Biochemist: The target is an EndoU domain-containing protein from Bacilli, possibly just one domain of it: MINMRRSSAVVGSFPNGVRVGNIPNHKNKAKRSGEGQAWFPKEWTAEDIKKSGEYVANLPKNRVKGDGEWMFGNYNNVRVGVIKNDGQIGTITPDNSRQP

The starting binder is a nanobody, numbered sequentially along its chain: QVQLVESGGGLVQAGGSLKVSCAASGRLSDYARVAWFRQAPGKEREFVSGILDGGVTLYADSVKGRFTISRDNTKNTVSLQMDSLKPEDTAVYYCAAREDPSGSKYQGDYKTYWGQGTQVTVSS

A model of the two together, with the target as the first chain:
Amino acid sequence: MINMRRSSAVVGSFPNGVRVGNIPNHKNKAKRSGEGQAWFPKEWTAEDIKKSGEYVANLPKNRVKGDGEWMFGNYNNVRVGVIKNDGQIGTITPDNSRQP
Amino acid sequence: QVQLVESGGGLVQAGGSLKVSCAASGRLSDYARVAWFRQAPGKEREFVSGILDGGVTLYADSVKGRFTISRDNTKNTVSLQMDSLKPEDTAVYYCAAREDPSGSKYQGDYKTYWGQGTQVTVSS
């Protein structure tokens, strides 16, 4: 009998509702253990996430950054990281290491 | 780059307690995360516990309620108090410090520094 593997494991949370953990079978090695994966607060909607990414990507300090470079900023009490691909926002994720 | 040295490992009976400590050549508070991993013979290294720059503590489900991570910035150490030890906790315990991703220019361009490990053996 094949047991279903757990798809994610939360190992901690920040006071602002950002949780961190891992996804053991994730294609990205960095997300397979520890706190490599982060999740936005449960009350954030897809629109909140999209707006946070647009806001952060347009901060003056981030405008000089190219594809694949981390852009960070705070939006509604969450520290948000953004990566662009082909000049467009590709990844929006909470910072898994620090929050306000 | 930081050098990490673990200490405090040993032999203990099941149900007992042990504290392992990690000392560093550089300021541990400059790192995004300091964590303990462990590796038992024939198994992959697994995450045990961590403490983030801001003090948030992290625990794997298998150790929650039994292990407590702490940081002493004055002594520049991170310690793991291990209570209610089980034979399944037998492993080499490694201290690891990970750079802040926000300091990295590119995705995935940050490093983790590892100690040489300390053996913890829990007998039945």

How does it sit?

Structural biologist: Every structure and binding change here is a computational prediction, not an observation. The binder's CDR2 lies against the target's strand around Val11, Gly12 and Phe14, with framework Phe47 alongside. Binder Arg33 and Arg98 form salt bridges with target Glu35. CDR3 also reaches target Glu69, Phe72, Ile83 and the target's own Arg98.

Biochemist: The first candidate has tryptophan in place of Asp53, in CDR2, and glycine in place of Arg98, in CDR3. The aspartate grazes target Ser97 and Arg98; the arginine pairs with target Glu35. Would you expect a looser hold?

Structural biologist: Yes, much looser, and no reliable pose emerges. Glycine cannot make the salt bridge, though the bulky tryptophan may also contribute.

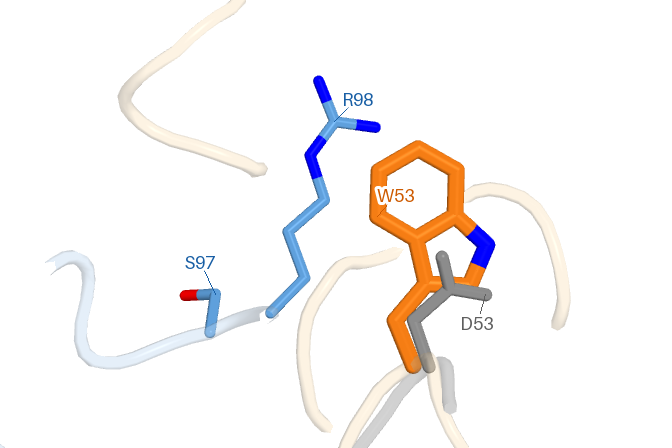
Tryptophan in place of Asp53 near target Ser97 and Arg98, with the old side chain gray, the new one orange and target residues blue. Here and below, any dashes link polar atoms that lie close in one sampled model; the discussion ignores those that don't recur across predictions.

Biochemist: Take isoleucine in place of Leu52, asparagine in place of Asp100 and leucine in place of Lys105. The originals respectively contact target Phe14, Glu35 and Ser97, pair with target Arg98, and touch target Glu69. Is tighter binding predicted?

Structural biologist: No, far weaker, with no dependable placement. Removing CDR3 charges and moving the side-chain branch at 52 could each matter.

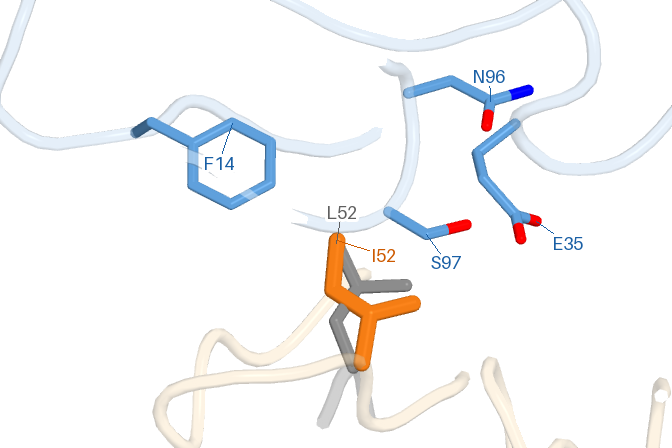
Isoleucine in place of Leu52, with target Phe14, Glu35 and Ser97.

Biochemist: How does predicted affinity change with arginine in place of Thr57, lysine in place of Pro101 and glutamate in place of Ser102? Thr57 brushes target Val11 and Gly12, Pro101 brushes target Trp70, Asn96 and Ser97, and Ser102 rests on target Phe72.

Structural biologist: It probably rises, and this becomes the running best. Lys101 lies against target Trp70 and Phe72, while Glu102 keeps the Phe72 contact and bridges to target Lys61 and Arg79. Arg57 finds no lasting partner. Longer chains covering the aromatic rings, plus complementary charge, plausibly explain the gain.

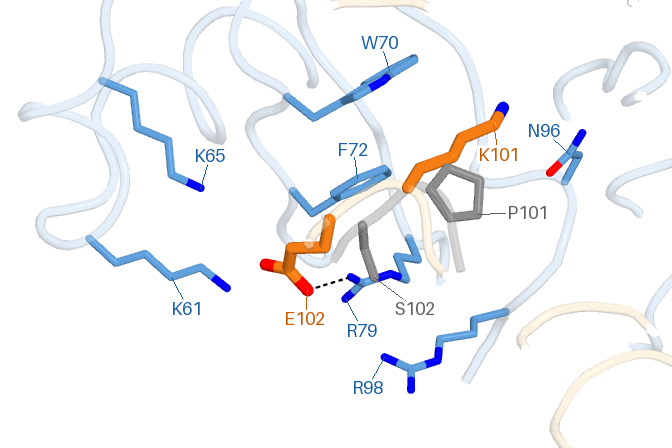
Glutamate in place of Ser102 and lysine in place of Pro101, with target Lys61, Trp70, Phe72 and Arg79.

Biochemist: Any predicted benefit from phenylalanine in place of Leu52, histidine in place of Arg98 and glutamine in place of Tyr106? Leu52 contacts target Phe14 and Ser97. Arg98 now hydrogen-bonds to target Asn96 and Ser97 besides pairing with Glu35, and Tyr106 bonds backbone to backbone with target Gly68.

Structural biologist: None; they are a large liability, leaving the pose uncertain. Histidine, short and mostly neutral, probably cannot sustain arginine's network, but it is not the only suspect.

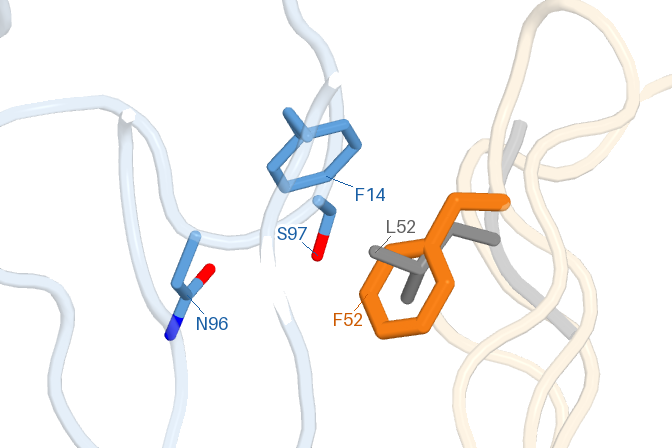
Phenylalanine in place of Leu52, with target Phe14, Asn96 and Ser97.

Biochemist: Is the modelled binder improved by lysine in place of Leu58, histidine in place of Arg98 and leucine in place of Asp100? Leu58 covers target Val11 and Gly12, Arg98 holds target Glu35, and Asp100 pairs with target Arg98, close to the like-charged target Asp95.

Structural biologist: It appears not; predicted binding worsens sharply, with no convincing pose. Any relief of repulsion is probably outweighed by lost salt bridges and a charge on a nonpolar patch.

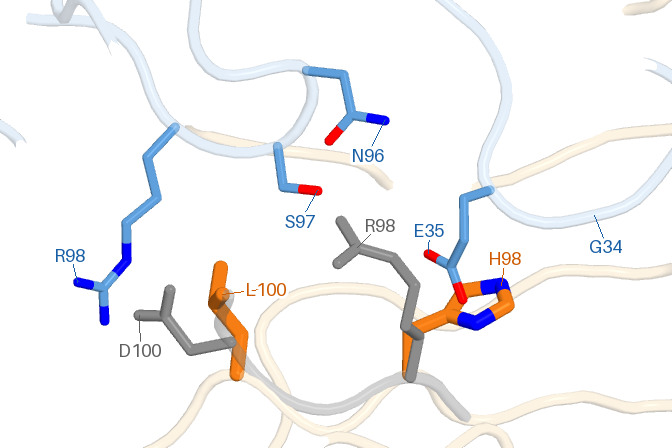
Histidine in place of Arg98 and leucine in place of Asp100, overlaid on the earlier pose, with target Glu35 and Arg98.

Biochemist: Consider arginine in place of Tyr59, tyrosine in place of Arg98 and phenylalanine in place of Tyr106. The old tyrosines make backbone bonds to target Val11 and Gly68 respectively, and Arg98 pairs with target Glu35. Is binding predicted to suffer?

Structural biologist: Yes, it is weaker. Both backbone bonds survive, but Tyr98 has no stable contact, making the lost arginine the likeliest cause.

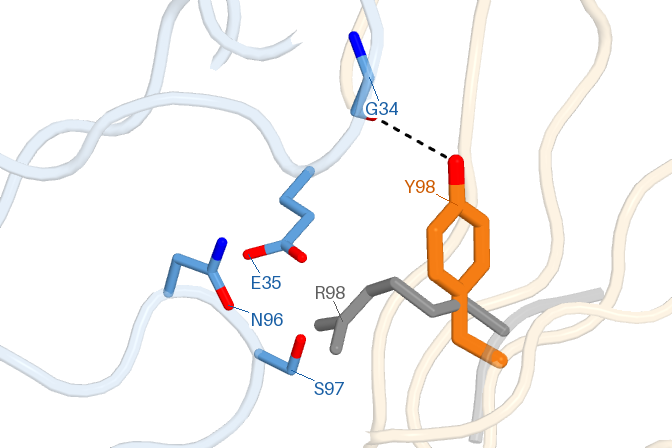
Tyrosine in place of Arg98, with target Glu35, Asn96 and Ser97.

Biochemist: Would you expect proline in place of Arg98, alone, to loosen the hold? That arginine links target Glu35, Asn96 and Ser97.

Structural biologist: Yes, greatly. Proline keeps none of those links, and binder Leu52 leaves target Ser97. This isolates the position: the long, charged hydrogen-bond donor seems important, although proline may also distort the backbone.

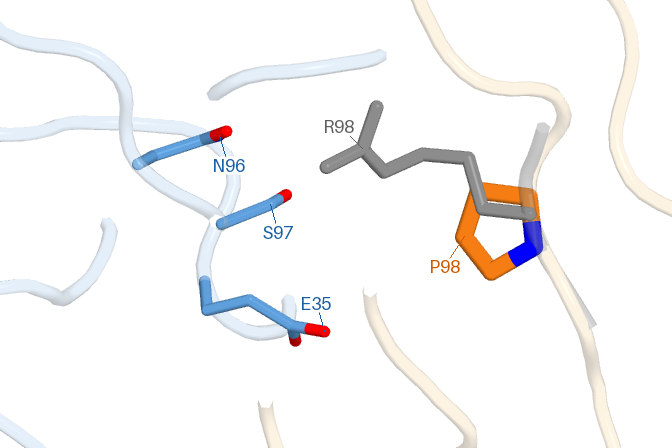
Proline in place of Arg98, with target Glu35, Asn96 and Ser97.

Biochemist: With tryptophan in place of Leu58, which covers target Val11 and Gly12, is binding predicted to be tighter than in the running best?

Structural biologist: No, much weaker. Tryptophan reaches target Val11 and Val20, but binder Phe47 and Tyr59 both lose their contact with Val11. The large ring seems to wedge its neighbours off the strand.

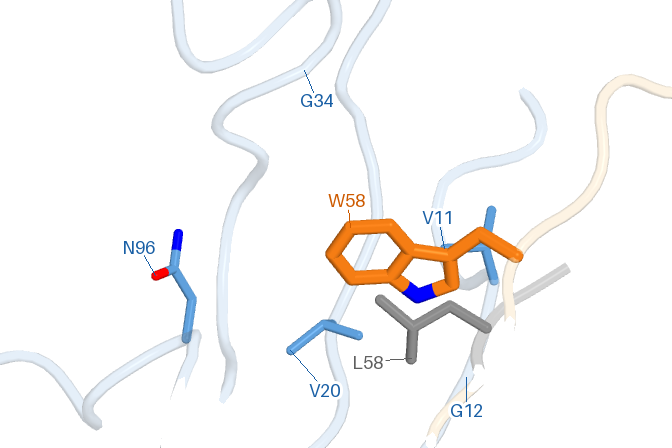
Tryptophan in place of Leu58, with target Val11, Gly12 and Val20.

Biochemist: How does asparagine in place of Thr112, a CDR3 residue only skimming target Glu35, change computed affinity?

Structural biologist: It probably raises it, so this joins the running best. Asn112 has no steady partner, so its own contacts do not explain the gain. Elsewhere, binder Glu102 pairs with target Arg98, Ser104 makes a backbone bond to target Trp70, and Lys105 meets target Glu69. Perhaps the loop settles differently.

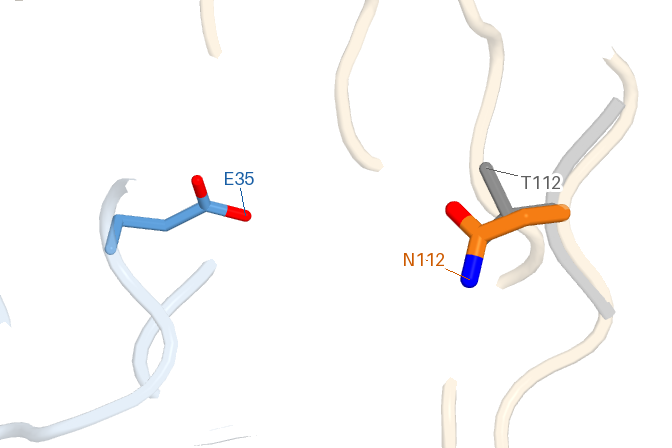
Asparagine in place of Thr112, with target Glu35.

Biochemist: Any predicted benefit from arginine in place of Leu58, which now touches target Val11, Gly12, Val20 and Glu35?

Structural biologist: None; it is a severe liability, and no trustworthy pose remains. Despite nearby Glu35, this spot is mostly nonpolar. Taken with the tryptophan result, that suggests it needs a compact hydrophobic side chain.

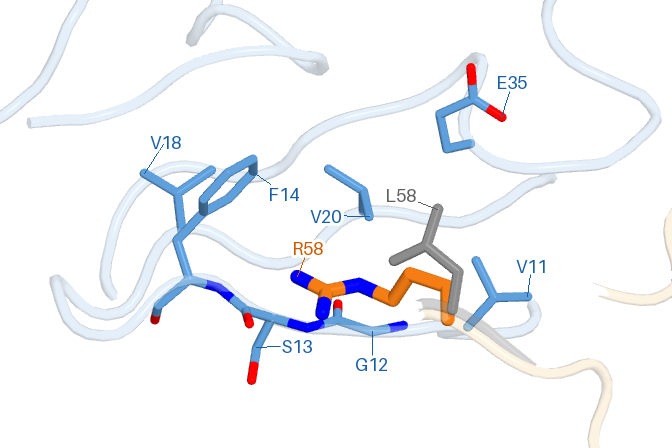
Arginine in place of Leu58, overlaid on the earlier pose, with target Val11, Gly12, Val20 and Glu35.

Biochemist: Is the design improved by proline in place of Leu52, arginine in place of Leu58 and methionine in place of Tyr106? The leucines cover target Phe14 and Val11 respectively, and Tyr106 now only grazes target Gly68 and Trp70.

Structural biologist: It appears not; predicted binding falls steeply, without a settled pose. Arg58 does that alone, so we learn little about the other mutations.

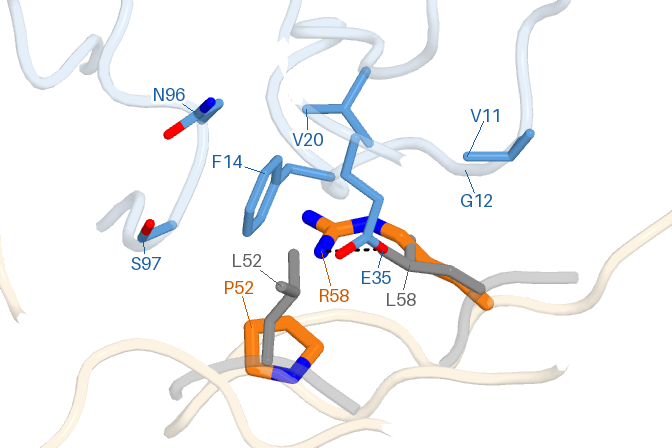
Arginine in place of Leu58 and proline in place of Leu52, with target Val11, Phe14 and Ser97.

Biochemist: Now valine in place of Tyr59, lysine in place of Arg98 and glycine in place of Lys101. Tyr59 bonds to target Val11, Arg98 links target Glu35, Asn96 and Ser97, and Lys101 contacts target Trp70, Phe72 and Asn96. Does this bind less well in the prediction?

Structural biologist: Yes, far less well. Val59 keeps the backbone bond, and Lys98 keeps Glu35 and Ser97 but loses Asn96. Gly101 scarcely reaches Phe72. Uncovering the aromatic rings may contribute, so this doesn't settle whether lysine can replace arginine.

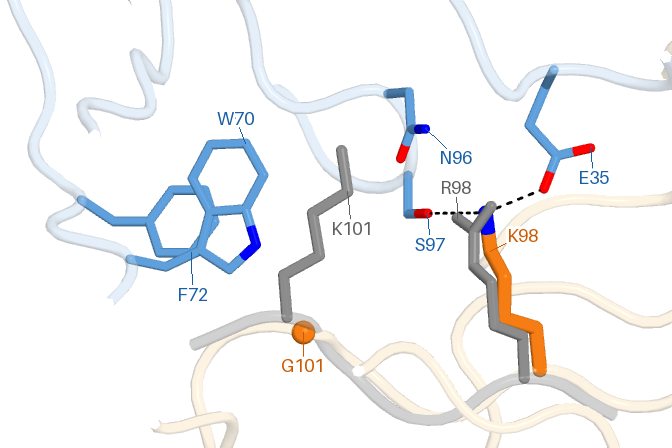
Lysine in place of Arg98 and glycine in place of Lys101, with target Glu35, Trp70 and Phe72.

Biochemist: Would you expect a looser hold with histidine in place of both Arg98, partner of target Glu35, and Lys105, which touches target Glu69?

Structural biologist: Yes, markedly looser. His98 rests on target Gly34, while His105 meets target Gly68 and bonds to the Asp67 backbone. Binder Arg33 also loses its salt bridge, so leaving Glu35 without either arginine is a likely cause.

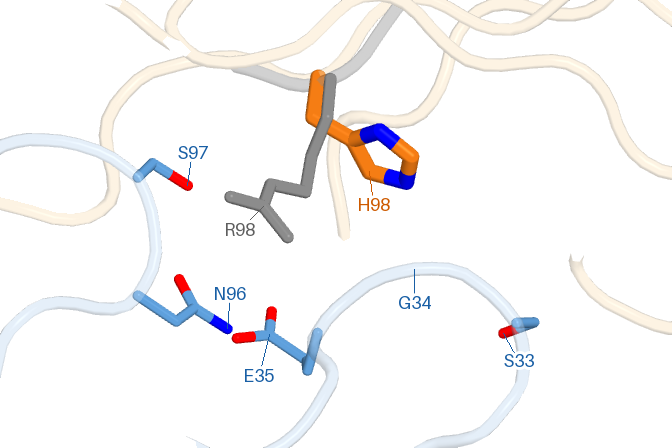
Histidine in place of Arg98, with target Gly34, Glu35 and Ser97.

Biochemist: Take lysine in place of Arg33, in CDR1, serine in place of Arg98 and leucine in place of Glu102. Both arginines pair with target Glu35; Glu102 touches target Phe72 and bridges to Lys61, Arg79 and Arg98 there. Is tighter binding predicted?

Structural biologist: No, much weaker, and the pose shifts. Lys33 retains its salt bridge, but Ser98 has no stable partner and Leu102 only skims Phe72 and Arg79. Lost charge pairing at both CDR3 positions could explain it.

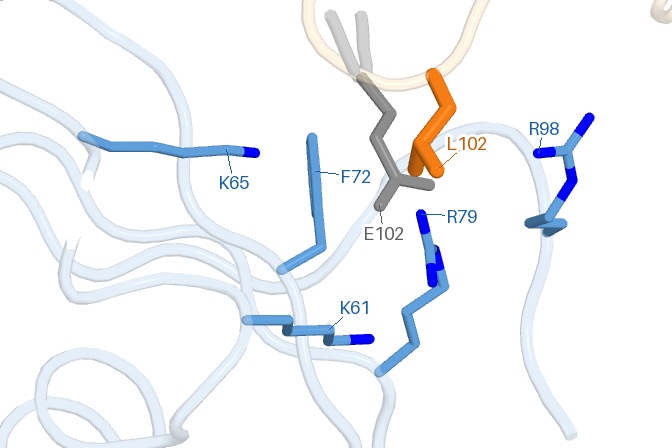
Leucine in place of Glu102, with target Lys61, Phe72, Arg79 and Arg98.

Biochemist: How does predicted affinity change with histidine in place of Lys105, which touches target Glu69, and arginine in place of Tyr106, which grazes target Gly68 and Trp70?

Structural biologist: It probably rises, and both enter the running best. His105 sits against target Gly68, while Arg106 bonds to that glycine's backbone and lies on target Ile83. The loop seems better seated, though neither mutation can be credited alone.

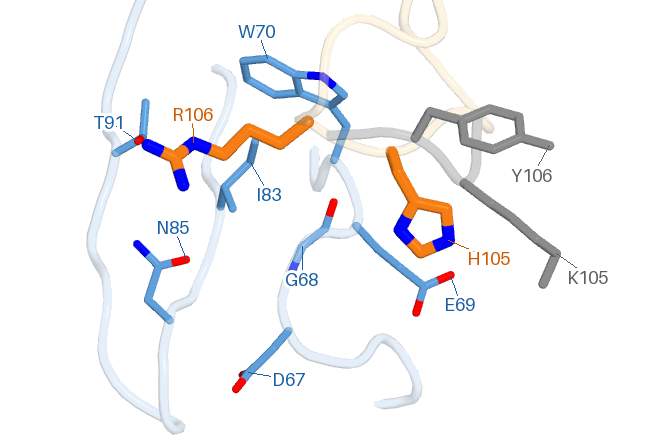
Arginine in place of Tyr106 and histidine in place of Lys105, with the old binder overlaid on the new pose, near target Gly68, Glu69 and Ile83.

Biochemist: Any predicted benefit from lysine in place of Arg33, phenylalanine in place of Tyr59 and isoleucine in place of Tyr110? Arg33 pairs with target Glu35, Tyr59 bonds to target Val11, and Tyr110, in CDR3, has no steady contact.

Structural biologist: None; together they are a large liability. The salt bridge and backbone bond persist, and Ile110 brushes target Trp70. The contacts do not explain this loss.

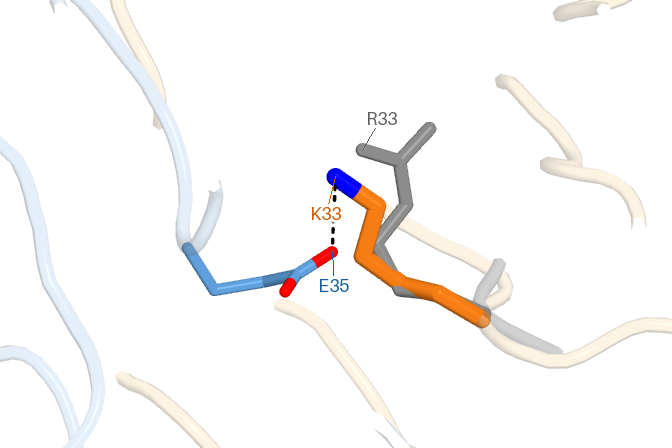
Lysine in place of Arg33, with target Glu35.

Biochemist: Is the binder improved by phenylalanine in place of Glu102 and asparagine in place of Arg106? Glu102 contacts target Phe72, Arg79 and Arg98, while Arg106 holds target Gly68 and Ile83.

Structural biologist: It appears not; modelled binding is far worse. Phe102 lies against target Phe72 and Asp95 but cannot form salt bridges, and Asn106 has no lasting contact. Aromatic packing apparently fails to offset those losses.

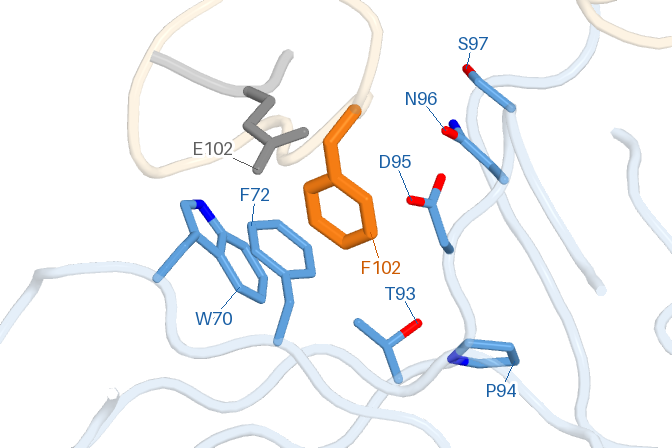
Phenylalanine in place of Glu102, with the old binder overlaid on the new pose, near target Phe72 and Asp95.

Biochemist: Consider serine in place of Ala32, proline in place of Lys101 and threonine in place of Tyr110. Ala32 grazes target Ser97, Lys101 covers target Trp70 and Phe72, and Tyr110 has no stable partner. Is weaker binding predicted?

Structural biologist: Yes, far weaker. Contacts at 32 and 110 are unchanged, while Pro101 leaves the rings and merely brushes target Ser97. That again suggests a long side chain helps at 101, though Tyr110 could be supporting the loop internally.

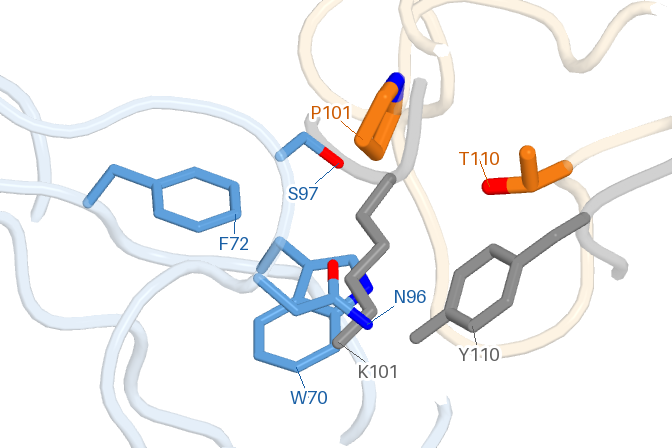
Proline in place of Lys101 and threonine in place of Tyr110, with target Trp70, Phe72 and Ser97.

Biochemist: Would you expect phenylalanine in place of Leu52 and tyrosine in place of Arg106 to loosen the hold? Leu52 contacts target Phe14 and Ser97; Arg106 holds target Gly68 and Ile83.

Structural biologist: Yes, substantially. Phe52 adds contacts with target Glu35 and Asn96, but binder Leu58 slips off target Val11 and Glu35, and Tyr106 only skims Gly68. Crowding in CDR2 and a less anchored CDR3 could both contribute.

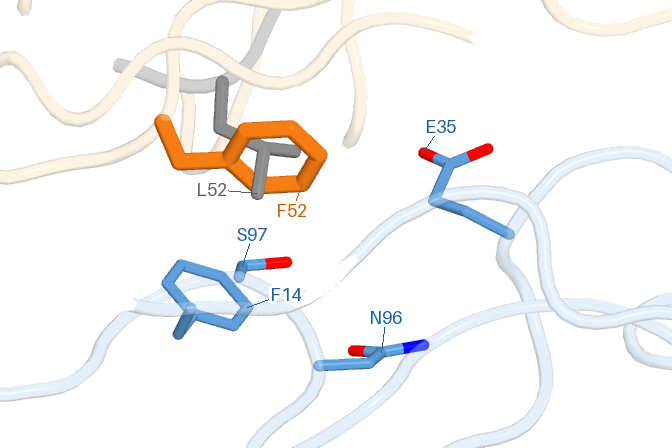
Phenylalanine in place of Leu52, with target Phe14, Glu35, Asn96 and Ser97.

Biochemist: Which design is best overall?

Structural biologist: The one carrying Arg57, Lys101, Glu102, His105, Arg106 and Asn112. It is predicted to bind far better than the start, with moderate confidence in its interface: QVQLVESGGGLVQAGGSLKVSCAASGRLSDYARVAWFRQAPGKEREFVSGILDGGVRLYADSVKGRFTISRDNTKNTVSLQMDSLKPEDTAVYYCAAREDKEGSHRQGDYKNYWGQGTQVTVSS

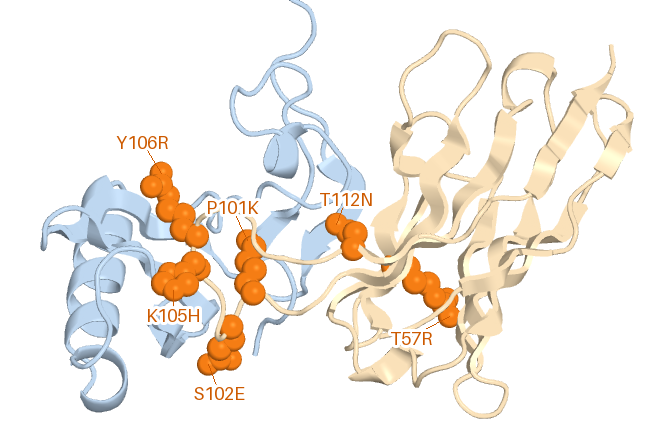
The whole final complex, target pale blue and binder pale orange, with side chains that differ from the start as orange spheres.

Biochemist: So what does this target want from a binder?

Structural biologist: The predictions favor compact hydrophobic packing on its Val11 to Phe14 strand, from binder Leu52, Val56 and Leu58, supported by Phe47 and the backbone bond at 59. They favor binder Arg33 and Arg98 facing target Glu35, and acidic Asp100 and Glu102 facing the target's Arg98 and Arg79. A long side chain at 101 covers target Trp70 and Phe72, His105 and Arg106 hold the loop around target Gly68 and Ile83, and Asn112 seems to help indirectly.

They argue against bulk or positive charge at 58 and against replacing binder Arg98, since every candidate that does so fares worse. More tentatively, because those mutations come in groups, avoid changing Leu52 or Tyr110, shortening 101 or removing the charge at 102.